The target was [ribosomal protein bS18]-alanine N-acetyltransferase from Erysipelotrichaceae.

Target sequence: MIRQMIPADLDRICDLETISFKEAWTRDSFEYELSQNPFSHQIVLEEGGLILGYAIFWIMFEQAQLASIAVDPGYRKLGKGWQLLNQAIETAKAEGCELFTLEVRVGNAPARTMYEQRGFTPIHLSKNYYSDGEDALVMGLGI

Starting minibinder: MEEEIAELDRKLKLFYNMFPELEEDPEFKELIDTLVELMEEGEITMFEVIDEVIEFIVEKREEQ

The two are predicted to dock like this:
């Protein structure tokens, strides 16, 4: 079940972020998104009382951008990240957005192929996006 | 401070992905240089920098 993120979720969200990323967002950053970023939307995927993943996405004007997404490593490749992404896309559509963007490592061919099959296409290259110096391919979906 | 600056940089890249023209906008570059200097001096937080970036983007949109 996907629901809005609440402050009580943040201990678990920070754990997921730390497991998922070398340079994790801080708790203060998640708190900023929840309470102070007027363009930010925050959702969690919860099953059986356990948060299995989350997404943060920004909606500004007619554009939406996936800011952060993570799924519990034990539950990856079961379509849960896709469920979160689809909900973000549907929310952006309901808000009147015309474009949804995300980033993927240029070397991550499986992820790039998956996004292309969903209808995402390359927009530009964001150089040195990741901490190891790898570029990100910015991809967009017309919605 | 180094961690906070790195996190700001990652967040700025998200703004550049949405609004690529910002990366080459001399007014925005001047704003960012000023805000980062204030942040390094301890005068403002990273989140105050982000608030100013959001305001710049909104204000630019309203001028069009």

All structures and binding changes described here were computed from modelled interfaces, and none was measured.

## Variant 1: M18I

The first swap, M18I, replaced a helix 1 methionine that lay against target M60, Q63, A64 and Q65 and hydrogen-bonded to Q63 through its backbone. Predicted binding was reduced, and the starting design remained the incumbent. I18 lost the A64 contact and the hydrogen bond, suggesting that a short, branched side chain reached less well than flexible methionine.

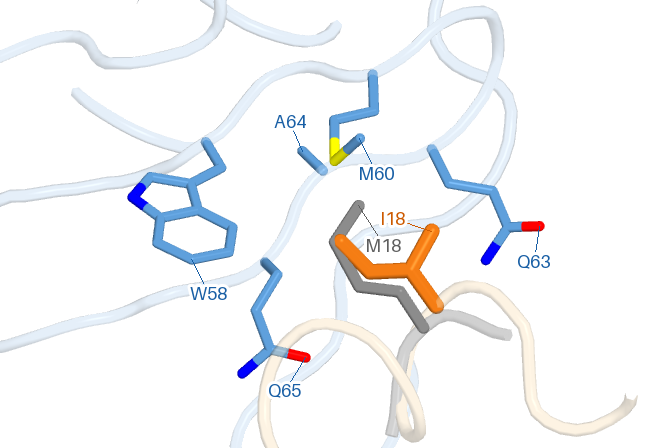
M18I near target M60 and Q63 to Q65, with the old side chain gray, the new one orange and target residues blue. Only one of the repeated predictions is pictured each time, with dashes for its possible hydrogen bonds; the description keeps to bonds found in a majority of the models.

## Variant 2: I54D

In binder helix 4, I54D changed a residue that rested on target F39. Computed binding went down, and the swap was dropped. D54 still met F39, and binder F15 joined it there, but binder V58 lost contact with the ring. A carboxylate was probably costly to bury against this nonpolar surface.

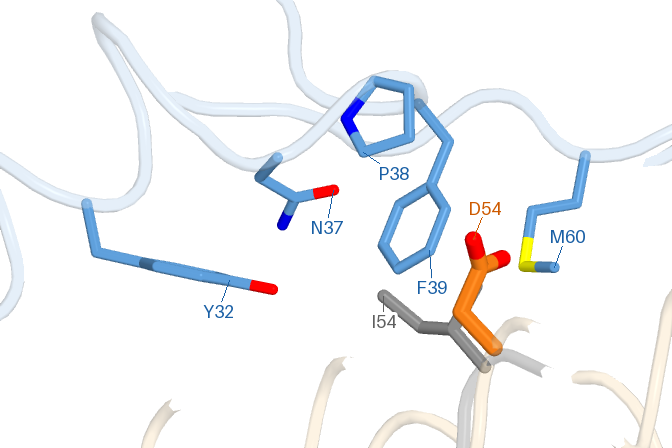
I54D beside target Y32, P38, F39 and M60.

## Variant 3: R10Y and P20D

R10Y replaced the binder's salt-bridge partner for target E23, while P20D altered a proline that only grazed target H124. Predicted binding was weaker, so neither was kept. Y10 lay against target W25 and Y129 instead, and D20 made no stable contact. Losing either the charge pair or proline's rigidity could have been responsible.

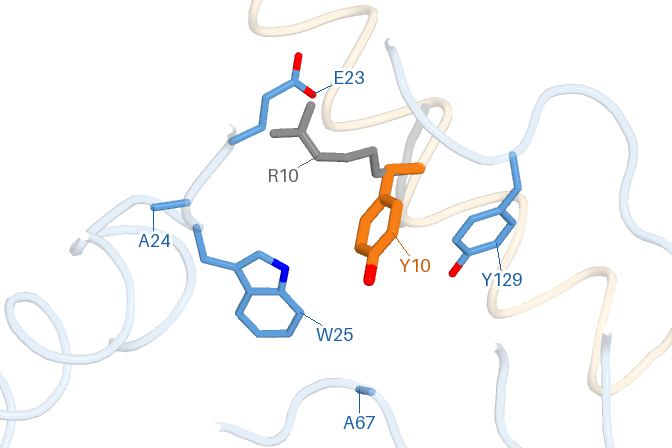
R10Y with target E23, W25 and Y129.

## Variant 4: F47V

Binder F47, which covered target D28, S29 and Y32, was the site of F47V. The swap was predicted to destabilize the complex and was discarded. Valine reached only Y32, and the hydrogen bond from binder D51 to that tyrosine was among the contacts lost elsewhere. The broad phenyl ring appeared to suit this target helix better.

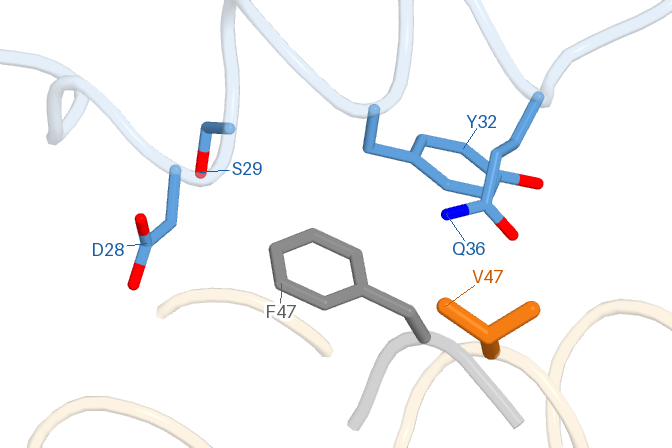
F47V facing target D28, S29 and Y32.

## Variant 5: E3S and L14I

E3S changed a binder residue with no lasting target contact, and L14I changed one nestled against target W58 and A67. The pair was expected to reduce affinity, leaving the incumbent in place. S3 stayed uninvolved, while I14 kept both contacts and added target Q65. The contacts did not explain the loss, although both new residues are generally poorer helix formers.

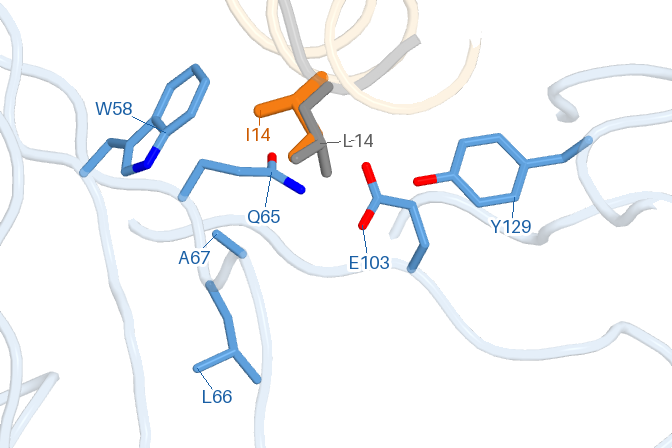
L14I among target W58, Q65 and A67.

## Variant 6: M18K and D51R

M18K placed a positive charge at the position contacting target M60 and Q63 to Q65, and D51R reversed the charge of the residue hydrogen-bonded to target Y32. Predicted binding was far weaker, and both were rejected. The variant could not be positioned reliably on the target, so its contacts were unknown. Burying lysine or disturbing the Y32 bond might each have contributed.

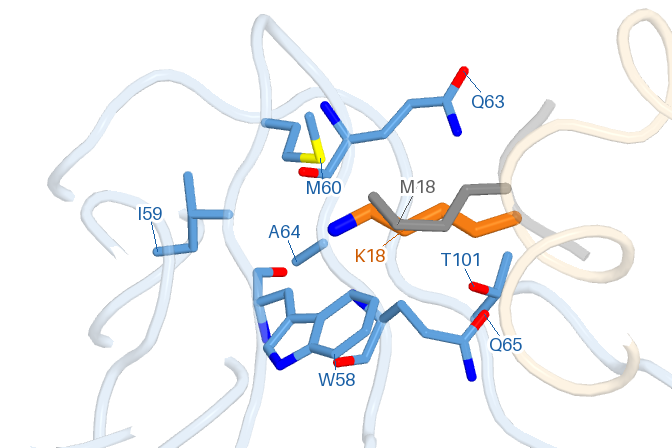
M18K near target M60 and Q63 to Q65, with the variant overlaid on the earlier design's pose.

## Variant 7: K13L

K13L replaced a helix 1 lysine that leaned on target Y129 and hydrogen-bonded to the backbone of target N128. Predicted binding was essentially unchanged, and the incumbent stood. Leucine kept the Y129 contact without the hydrogen bond, which implied that the bond was dispensable.

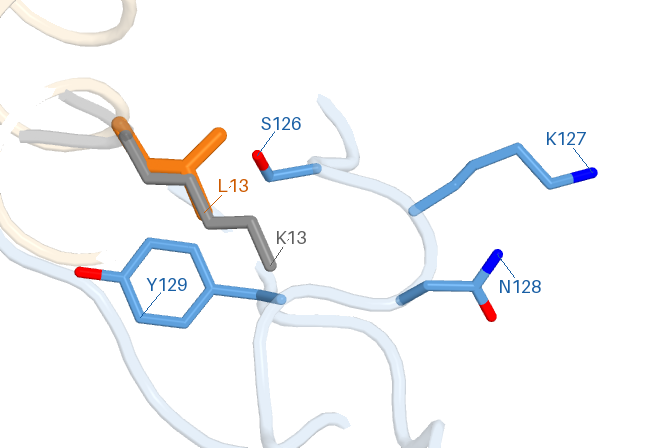
K13L beside target N128 and Y129.

## Variant 8: L14G and T34S

L14G removed the side chain that met target W58 and A67, and T34S altered a helix 3 residue with no persistent target contact. Computed binding fell, and the pair was not retained. G14 made a backbone hydrogen bond to target Q65, S34 remained uninvolved, and binder N17 stopped packing against target E103. Lost packing may have mattered, but the swaps' effects could not be separated.

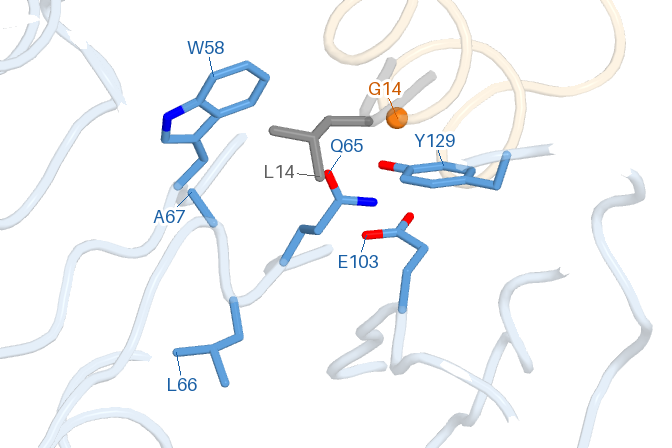
L14G with target W58, Q65, A67 and E103.

## Variant 9: K11H and M18I

Binder K11 only brushed target W25, S29 and W58. Here K11H was combined with M18I, at the methionine contacting target M60 and Q63 to Q65. Predicted binding was reduced, so the incumbent was kept. H11 hydrogen-bonded to target E33 and lay against W58. I18 preserved the backbone bond to Q63 this time but again missed A64, pointing to poorer side-chain fit as the likely shared weakness.

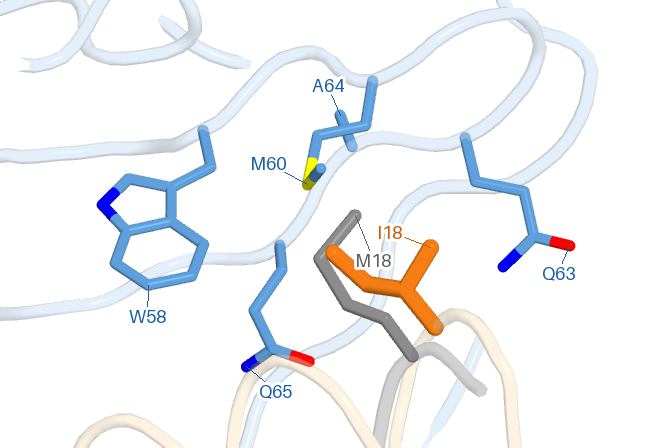
M18I against target M60, Q63, A64 and Q65.

## Variant 10: E7Q and K11R

E7Q neutralized the glutamate hydrogen-bonded to target S29, and K11R changed the lysine that skimmed target W25, S29 and W58. Computed binding hardly moved, and neither was adopted. Q7 made only glancing contacts, whereas R11 bonded to the S29 backbone and formed a salt bridge with target E33. The gain and loss may have cancelled.

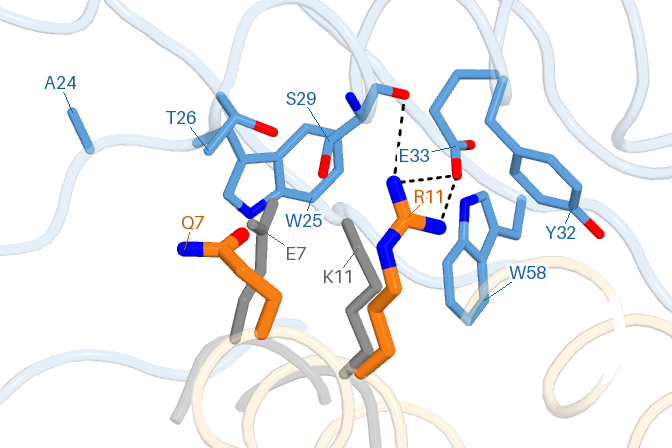
K11R and E7Q near target W25, S29 and E33.

## Variant 11: M46Y

M46Y put an aromatic ring on a helix 4 position that scarcely reached target S29. It was expected to reduce affinity and was set aside. Y46 was just as marginal, and binder K11 gained contact with target W58, so the contacts offered no clear explanation.

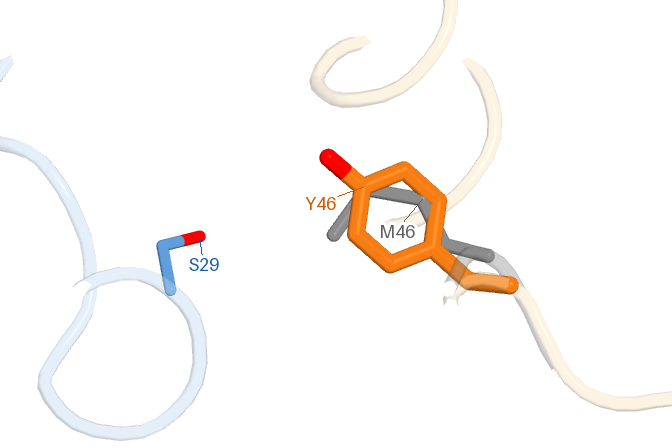
M46Y near target S29.

## Variant 12: K13M

K13M again replaced the lysine touching target Y129 and the N128 backbone. Predicted binding stayed about level, and the incumbent held. M13 retained only the Y129 contact, and binder R10 lost its salt bridge to target E23. Neither polar interaction appeared essential.

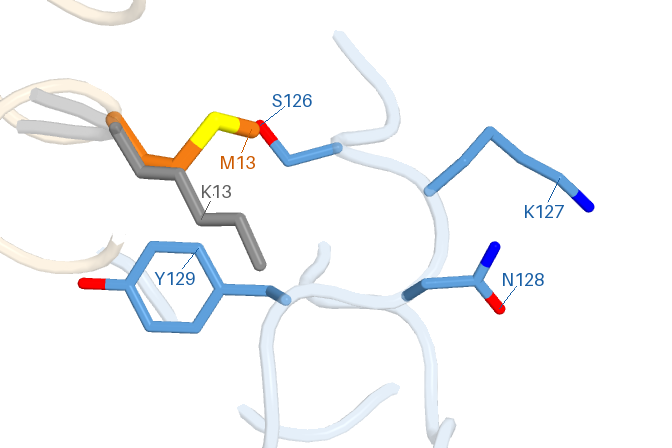
K13M alongside target N128 and Y129.

## Variant 13: L14Q and F19W

L14Q made the residue facing target W58 and A67 polar, while F19W enlarged a binder loop residue resting on target M60 and F61. Together they were predicted to destabilize the complex, and neither was kept. Q14 exchanged A67 for target Y129. W19 kept both partners, but binder I57 lost F61. Crowding by tryptophan or burial of the amide could have been the cause.

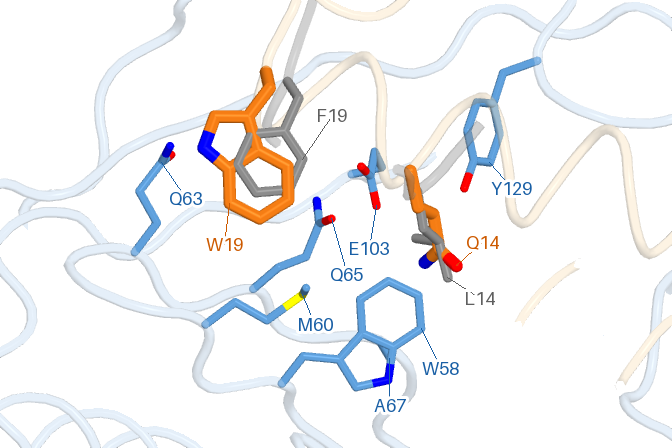
L14Q and F19W with target W58, M60, A67 and Y129.

## Variant 14: K13H and M46Q

K13H altered the lysine engaging target N128 and Y129, and M46Q altered the methionine at the fringe of target S29. Predicted binding was improved, and this variant became the incumbent with both swaps. H13 kept Y129 and both packed against and hydrogen-bonded to target E103, while Q46 made no lasting contact. Binder E3 and E7 reached target T26, and binder K11 paired with target E33, although the R10 salt bridge was lost. A ring able to donate a hydrogen bond plausibly suited the site between Y129 and E103, but neither swap was tested alone.

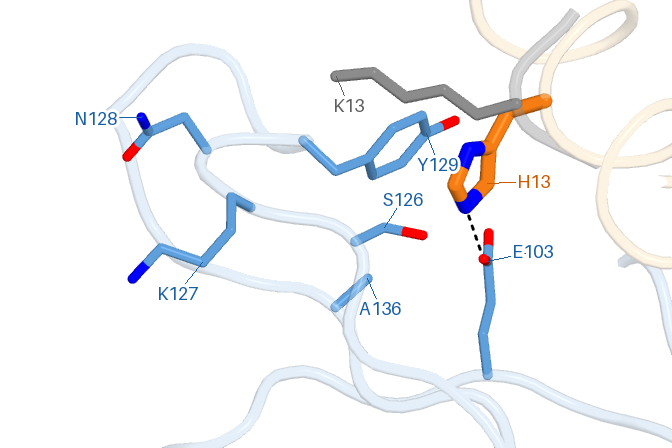
K13H with target E103, N128 and Y129.

## Variant 15: L14G

L14G was applied by itself to the new incumbent, where L14 contacted target W58, Q65 and A67 and made a backbone hydrogen bond to Q65. Computed binding went up, and the swap was carried forward. G14 only grazed target W58, Q65 and E103. Binder E7 moved onto target W25, R10 packed against target E23 and made a backbone hydrogen bond with Y129, and the T26 contacts disappeared. Removing the side chain may have let helix 1 settle differently. The contrast with variant 8 could reflect either the H13/Q46 background or the absence of T34S.

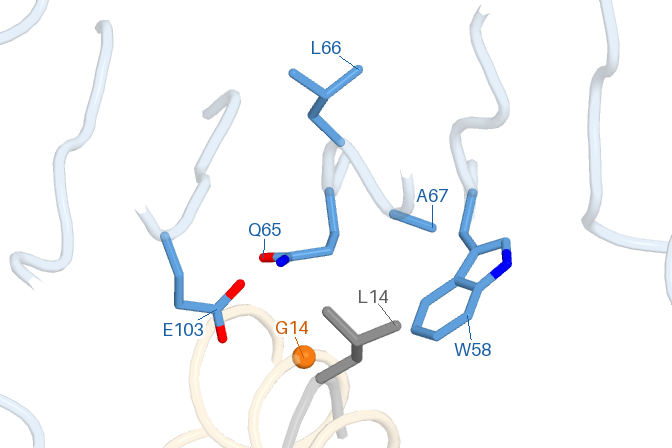
L14G near target W58, Q65 and E103.

## Variant 16: P26E

P26E replaced a helix 3 proline that made no sustained contact with the target. Predicted binding was effectively unchanged, and the incumbent was retained. E26 likewise found no partner, as expected for a position away from the interface.

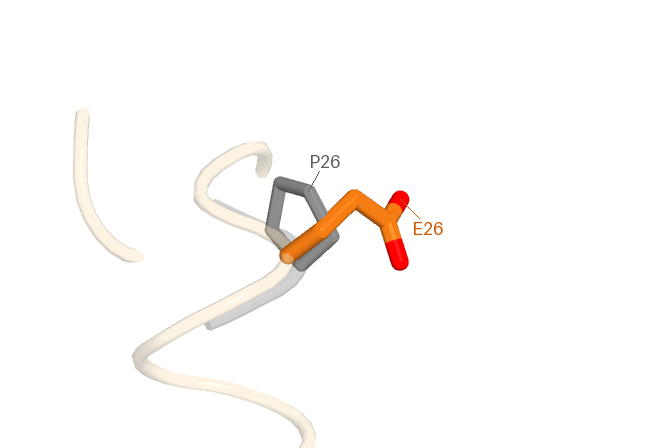
P26E, with no target residue close enough to be drawn.

## The resulting design

The best design was variant 15, carrying K13H, L14G and M46Q. Its predicted binding was far stronger than that of the starting design, and its interface was modelled with confidence.

Final sequence: MEEEIAELDRKLHGFYNMFPELEEDPEFKELIDTLVELMEEGEITQFEVIDEVIEFIVEKREEQ

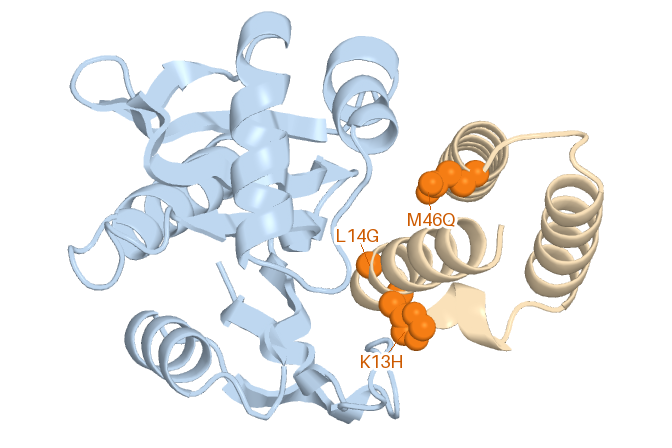
The final complex, with the target pale blue, the binder pale orange and side chains that differ from the start as orange spheres.

The predictions favored a largely hydrophobic interface carried by binder helices 1 and 4 and the loop residue F19. Flexible M18 fitted against target W58 and Q63 to Q65, aromatic F15 and F19 flanked target M60, and large, aromatic F47 covered target D28, S29 and Y32. Nonpolar I50, I54, I57 and V58 lined target Y32, F39 and M60. Polar contacts accompanied this packing, with binder E7 and K11 bonding to target S29, N17 to Q65 and E103, D51 to Y32, and R61 to E62. Binder R10 lay against target E23 and Y129.

Position 13 accepted several side chains that could rest on target Y129, and histidine was favored together with Q46, although its bond to E103 did not persist in the final model. Glycine at position 14 was favored in that background. The predictions argued against isoleucine at 18, valine at 47, aspartate at 54 and tyrosine at 46, and most strongly against introducing positive charges at 18 and 51 together.